The target is an Lrp/AsnC family transcriptional regulator from a Euryarchaeota archaeon.

Target sequence: MEKVYVLIKVEPGTLEGVLKGIERIKGVAEVSAVTGPYDLIAKVEGDYITDALGVVVRDLRAVKGIANTETLVAVKI

Starting nanobody, numbered sequentially along the chain: EVQLVESGGGLVQAGGSLRLSCVASGITLERNIDAWYRQPPGNERDWVATIFRGLTYYADSVKGRFTVSRDNAKNTLYLQMNSLEPEDTATYYCWDYDYDIWGQGTLVTVSS

Predicted starting complex, target first:
Amino acid sequence: MEKVYVLIKVEPGTLEGVLKGIERIKGVAEVSAVTGPYDLIAKVEGDYITDALGVVVRDLRAVKGIANTETLVAVKI
Amino acid sequence: EVQLVESGGGLVQAGGSLRLSCVASGITLERNIDAWYRQPPGNERDWVATIFRGLTYYADSVKGRFTVSRDNAKNTLYLQMNSLEPEDTATYYCWDYDYDIWGQGTLVTVSS
Repeated sequence: MEKVYVLIKVEPGTLEGVLKGIERIKGVAEVSAVTGPYDLIAKVEGDYITDALGVVVRDLRAVKGIANTETLVAVKI
Repeated sequence: EVQLVESGGGLVQAGGSLRLSCVASGITLERNIDAWYRQPPGNERDWVATIFRGLTYYADSVKGRFTVSRDNAKNTLYLQMNSLEPEDTATYYCWDYDYDIWGQGTLVTVSS
């Protein structure tokens, strides 16, 4: 199971709607509202890295109300 | 203009090797997530390998035989393919995740 974390900034007034839209996406294991320069963090999983990235490109980025995203690939040390 | 251009495909005997190149223009690949995919004749496009800042990931079918790499000075993504098998016959595409763009593809034919 491969995973990526997505930091998400939302348009004003859209936080709850974006959060609910993201948590319904197949492959999104969790989404939380966070402090700092971004509004949400999502954990996206797939069998291969390409599956997780595909969910982001096709499904997550399509959610209305998202202003910006930043994808973080987990590094194993 | 943002563009990815693959090259290096051709006809090769089973057991042989090829190196594919993907030259990017209009974007800088250094910090991006980049990948190789392949589309066998009459089939869907399959994932092959992904590279992100020196980290590499491979499909099980190519692990140990293929190596993805990137030359940041040349803004070029590479796929070194060793121990080629007829099942590796496909059109190979490079993909940039950050911009969601694809190259035109380069054909690799592996004969037995």

All structures and binding changes here are computed predictions, not lab measurements.

## Mutant 1: F52V

For F52V, in CDR2, the predicted outcome is a large gain of affinity. With Phe52, the binder cannot be placed reliably on the target. With Val52 it can, and the valine rests against target Val73. A compact hydrophobic side chain may fit here more easily than a phenyl ring. This mutant becomes the incumbent, the design on which further swaps are made.

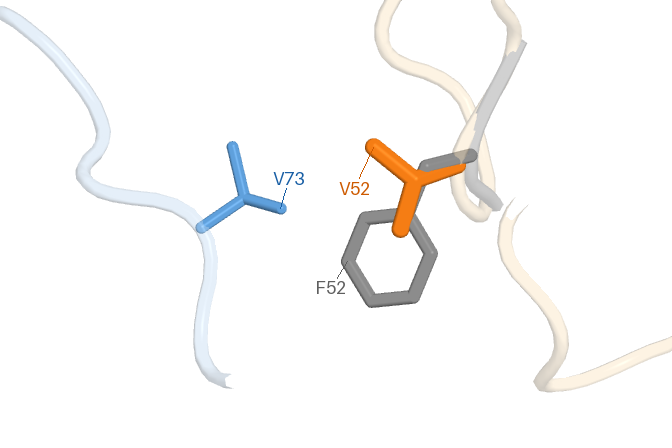
F52V beside target Val73, with the old side chain in gray, the new one in orange and the target in blue. These views use one predicted model apiece and draw its polar contacts as dashes; a bond that most other predictions lack is treated as absent in the text.

## Mutant 2: Y97W

As far as predicted binding goes, Y97W in CDR3 is highly detrimental. The binder's Tyr97 lies against target Leu53, Val56, Val57, Arg61 and Thr71, with a hydrogen bond to Thr71 and a backbone hydrogen bond to Arg61. With tryptophan, no convincing complex emerges. The indole may be too bulky for this site, and it lacks tyrosine's hydroxyl. Tyr97 stays.

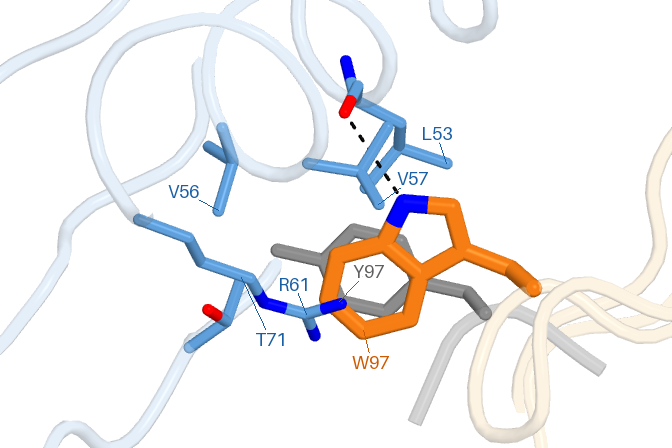
Y97W among target Leu53, Val56, Val57, Arg61 and Thr71.

## Mutant 3: Y97L

Engineered into the incumbent, Y97L greatly loosens predicted binding. Tyrosine's network of contacts again gives way to an uncertain placement. Leucine is hydrophobic, but it is shorter and its side chain cannot hydrogen-bond. Since larger and smaller replacements both fare badly, the site probably favors tyrosine's particular combination of flat ring and polar tip. The incumbent is unchanged.

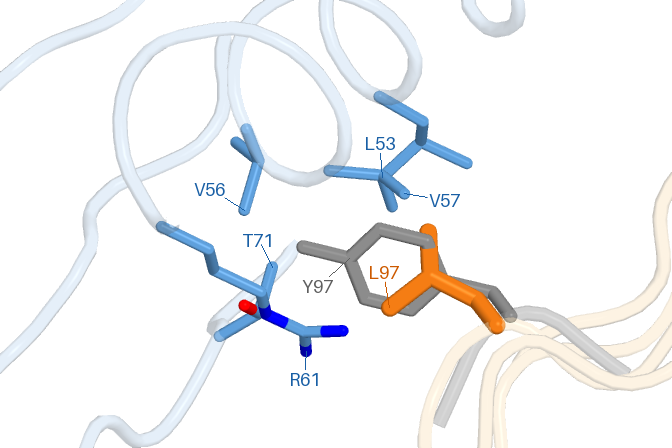
Y97L among target Leu53, Val56, Val57, Arg61 and Thr71.

## Mutant 4: V52I and D98E

With V52I in CDR2 and D98E in CDR3, computed affinity falls. Ile52 meets target Val73 as valine does, and Glu98, like the aspartate, only grazes target Arg61. Each swap adds one carbon, but the contacts do not explain the loss or show which swap causes it. Neither is kept.

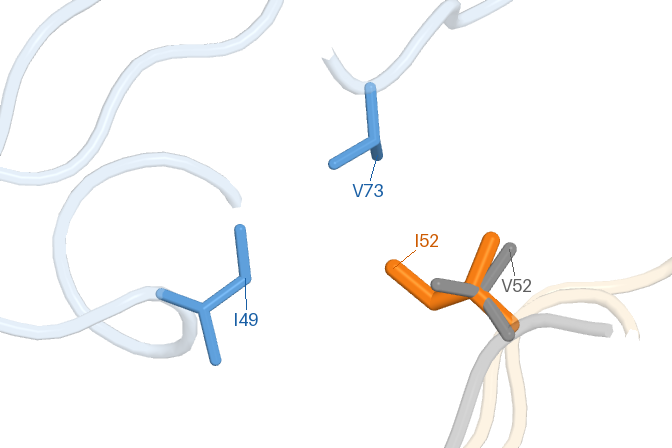
V52I with target Ile49 and Val73.

## Mutant 5: V52Y

The complex bearing V52Y is predicted to be looser than the incumbent's. Tyr52 still leans on target Val73, so the preference for valine may be a matter of fit. Size cannot be the whole explanation, because tyrosine allows a defined complex where the slightly smaller phenylalanine does not. Val52 stays.

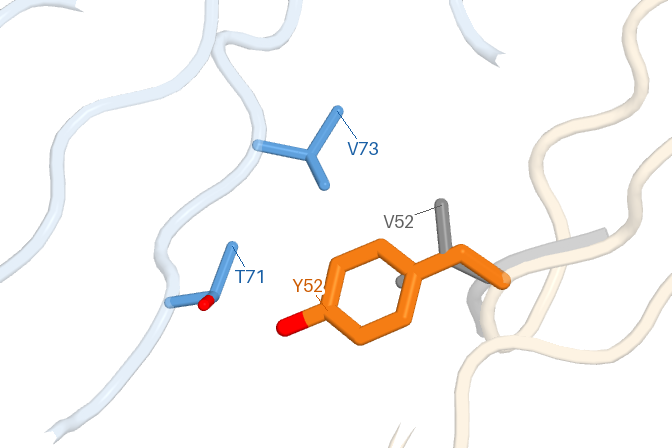
V52Y with target Thr71 and Val73.

## Mutant 6: L55Y

L55Y, in CDR2, brings a predicted gain in complex formation. The binder's Leu55 only brushes Val75, in a target loop, whereas Tyr55 packs against it. The longer, broader side chain probably covers hydrophobic surface that leucine hardly reaches. This mutant is the new incumbent.

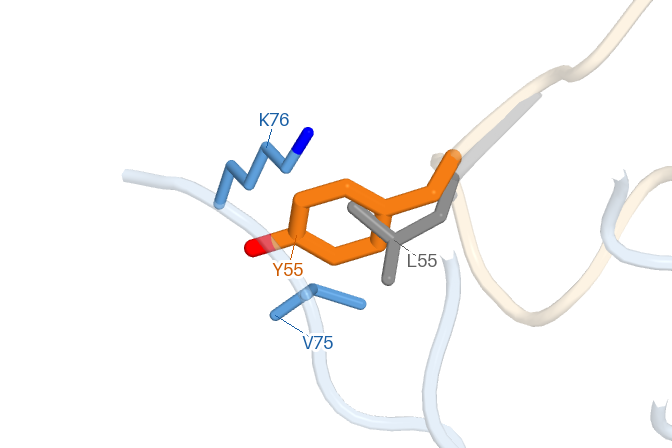
L55Y with target Val75 and Lys76.

## Mutant 7: Y55M and W95L

For Y55M in CDR2 with W95L in CDR3, the predicted outcome is a large loss of affinity. In the incumbent, Tyr55 sits on target Val75 and Trp95 on target Val57, while the mutant has no dependable binding arrangement. Removing both aromatic faces plausibly weakens two hydrophobic contacts at once, though their shares cannot be separated. Both swaps are dropped.

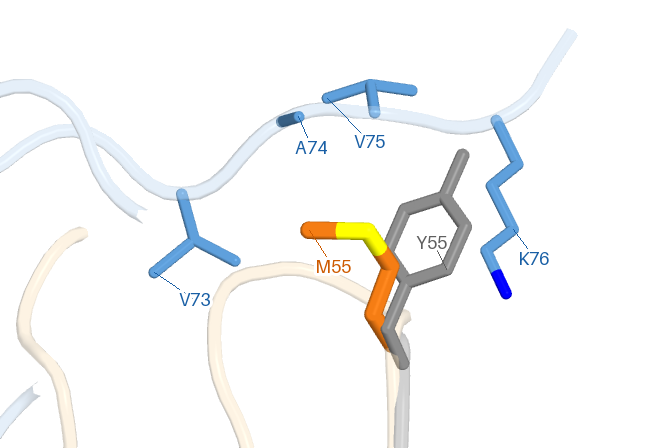
Y55M with target Val73, Ala74, Val75 and Lys76.

## Mutant 8: Y55W and D98K

For modelled binding, Y55W together with D98K is beneficial. Trp55 keeps the contact with target Val75 and adds a hydrogen bond to the backbone of target Lys76, presumably through its indole NH. Lys98, like the aspartate, scarcely reaches target Arg61, and the binder's Asp100 now settles against target Val57. The contacts make tryptophan a plausible contributor, but this pair alone cannot assign credit. Both swaps enter the incumbent.

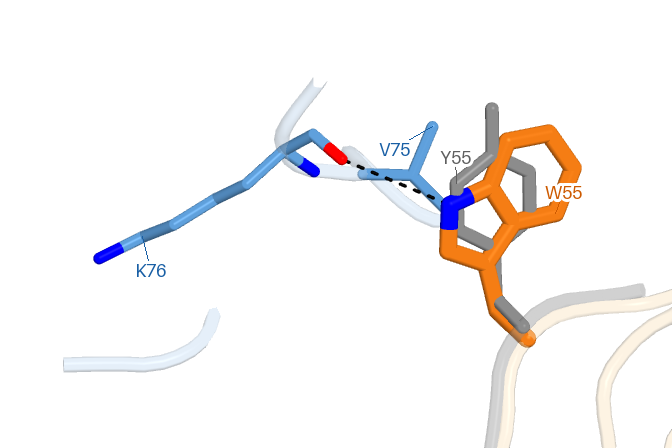
Y55W with target Val75 and Lys76.

## Mutant 9: N32L and W55Y

Introduced into the incumbent, N32L and W55Y loosen predicted binding. Position 32, in CDR1, has no lasting contact with the target as either residue. Tyr55 holds on to target Val75 but lacks the bond to the Lys76 backbone, and the binder's Ile33 comes away from target Val73. The missing bond may matter, although N32L could also act indirectly. Neither swap is kept.

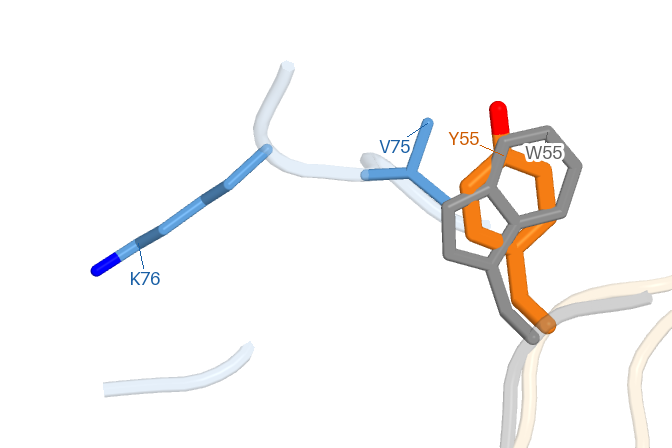
W55Y with target Val75 and Lys76.

## Mutant 10: W55Y and Y99N

With W55Y and the CDR3 swap Y99N, expected affinity falls. Binder position 55 again keeps target Val75 and gives up the bond to Lys76, while neither Tyr99 nor Asn99 engages the target consistently. The contacts point toward W55Y without proving it responsible. The incumbent stands.

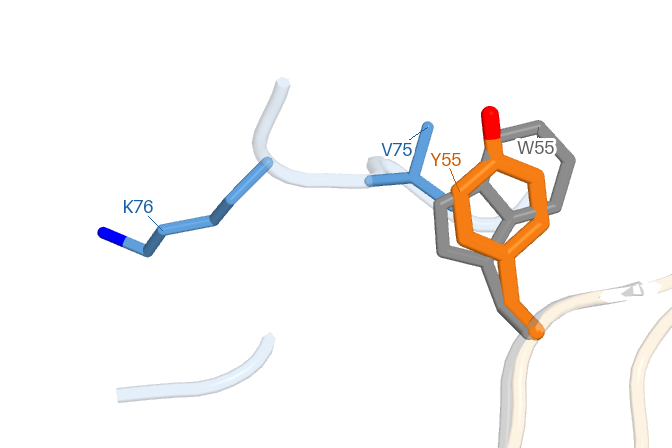
W55Y beside target Val75 and Lys76.

## Mutant 11: V52L and W55Y

The complex bearing V52L and W55Y is predicted to be much looser than the incumbent's. Leu52 retains valine's contact with target Val73, but the binder's Ile33 loses its own, and Tyr55 meets target Val75 without bonding to Lys76. The drop exceeds those of mutants 9 and 10, which share W55Y, suggesting that leucine's shape suits position 52 poorly. Both swaps are discarded.

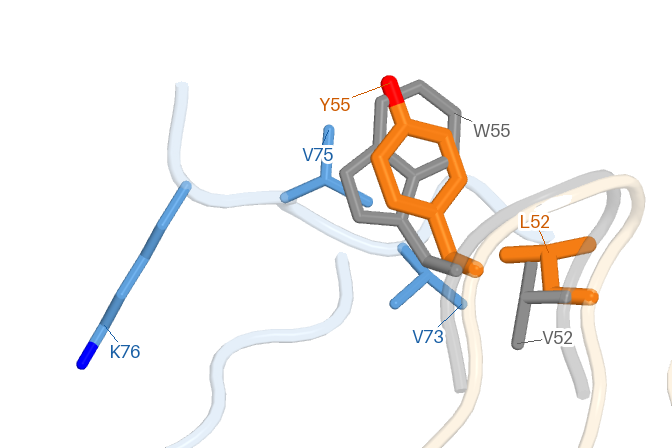
V52L and W55Y with target Val73, Val75 and Lys76.

## Mutant 12: Y99N

Y99N alone makes essentially no difference to predicted complex formation. Neither side chain has a stable partner on the target, and the swap is not carried forward. This mutant differs from mutant 10 only at position 55, so that earlier loss likely comes from W55Y.

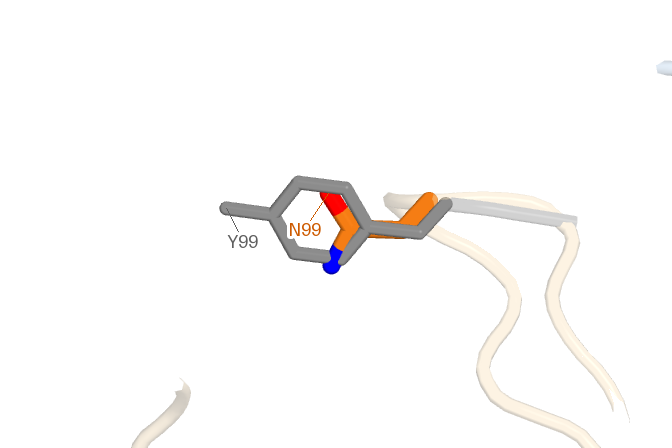
Y99N, with no target residue close enough to draw.

## Mutant 13: L29I and D34M

For L29I with D34M, both in CDR1, the predicted outcome is a gain of affinity. Neither position makes persistent contact with the target before or after, and the binder's Ile33 even loses its contact with target Val73, so the contacts do not explain the gain. Altered branching at 29 or removal of a charge at 34 might change how the loop sits within the nanobody. Both swaps join the incumbent.

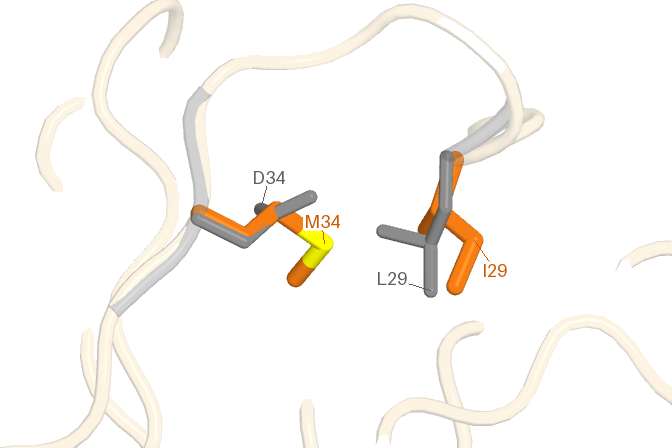
L29I and D34M, with no target residue close enough to draw.

## Mutant 14: R31N

As far as computed binding goes, R31N in CDR1 is about neutral. Neither arginine nor asparagine stays in touch with the target, which suggests that the positive charge here contributes little. The incumbent keeps Arg31.

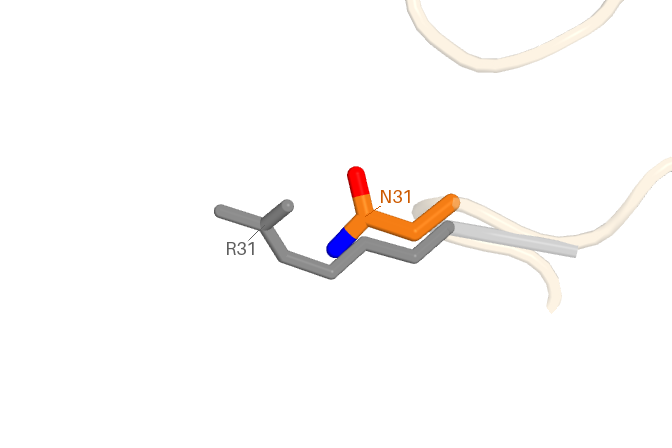
R31N, with no target residue near enough to show.

## Mutant 15: Y57L

Built into the incumbent, the CDR2 swap Y57L sharply loosens predicted binding. The binder's Tyr57 spans target Glu2 and Ile49, whereas Leu57 reaches only Ile49. The hydrogen bond from binder Asp60 to target Tyr48 also disappears. The ring probably supplies reach and helps seat the neighboring framework. Tyr57 stays.

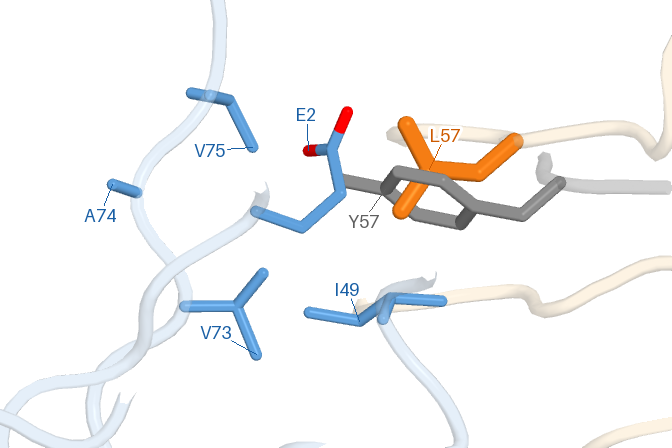
Y57L with target Glu2, Ile49, Val73, Ala74 and Val75.

## Mutant 16: W55Y and Y99N

With W55Y and Y99N, now on an incumbent carrying Ile29 and Met34, predicted affinity stays about where it was. Both Trp55 and Tyr55 lie on target Val75, position 99 remains without a steady partner, and binder Ile33 regains target Val73. In this incumbent Trp55 already lacks the bond to target Lys76, which may be why the pair is tolerated here but not in mutant 10. The swaps are not adopted.

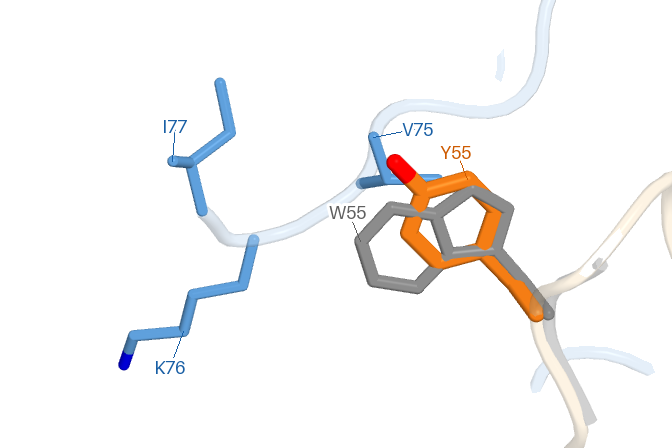
W55Y with target Val75, Lys76 and Ile77.

## What the predictions favor

The best design overall is mutant 13, carrying L29I, D34M, F52V, L55W and D98K. It has a confidently modelled interface and is predicted to bind far better than the starting nanobody.

Final sequence: EVQLVESGGGLVQAGGSLRLSCVASGITIERNIMAWYRQPPGNERDWVATIVRGWTYYADSVKGRFTVSRDNAKNTLYLQMNSLEPEDTATYYCWDYKYDIWGQGTLVTVSS

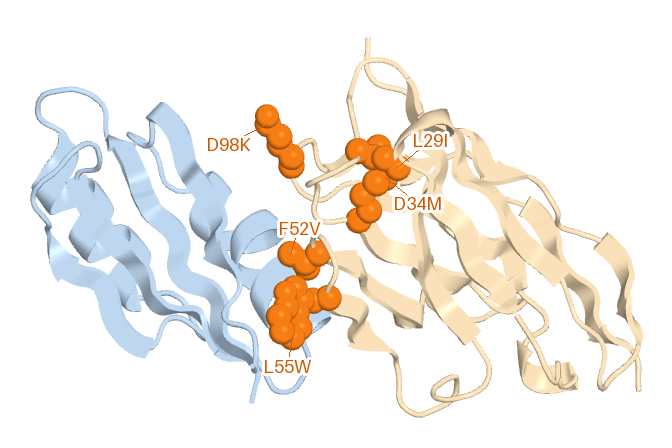
The final complex, with the target in pale blue, the binder in pale orange and side chains that differ from the start as orange spheres.

The predictions favor aromatic side chains laid across a largely hydrophobic target surface. Binder Tyr97 covers the target's helical Leu53, Val56, Val57 and Arg61 and bonds to Thr71, while binder Tyr57 bridges target Glu2 and Ile49. Binder Trp95, on target Val57, also seems worth keeping, though it is changed only as part of a pair.

Binder position 52 does best with a compact valine against target Val73. Position 55 favors an aromatic ring on target Val75, with tryptophan's edge over tyrosine depending on the surrounding sequence. Ile29 and Met34 are favored as a pair, apparently indirectly, and positions 31 and 99 tolerate asparagine.

The framework adds contacts that no swap tests directly. Binder Trp47 lies across target Tyr48, Ile49 and Thr50, and binder Tyr37 and Asp60 hydrogen-bond to target Thr50 and Tyr48, respectively.

In the binder, the predictions argue against leucine at 57 or 97, tryptophan at 97, phenylalanine or tyrosine at 52, and removing the rings at 55 and 95 together. Isoleucine and leucine at 52 also look unfavorable, on the weaker evidence of paired swaps.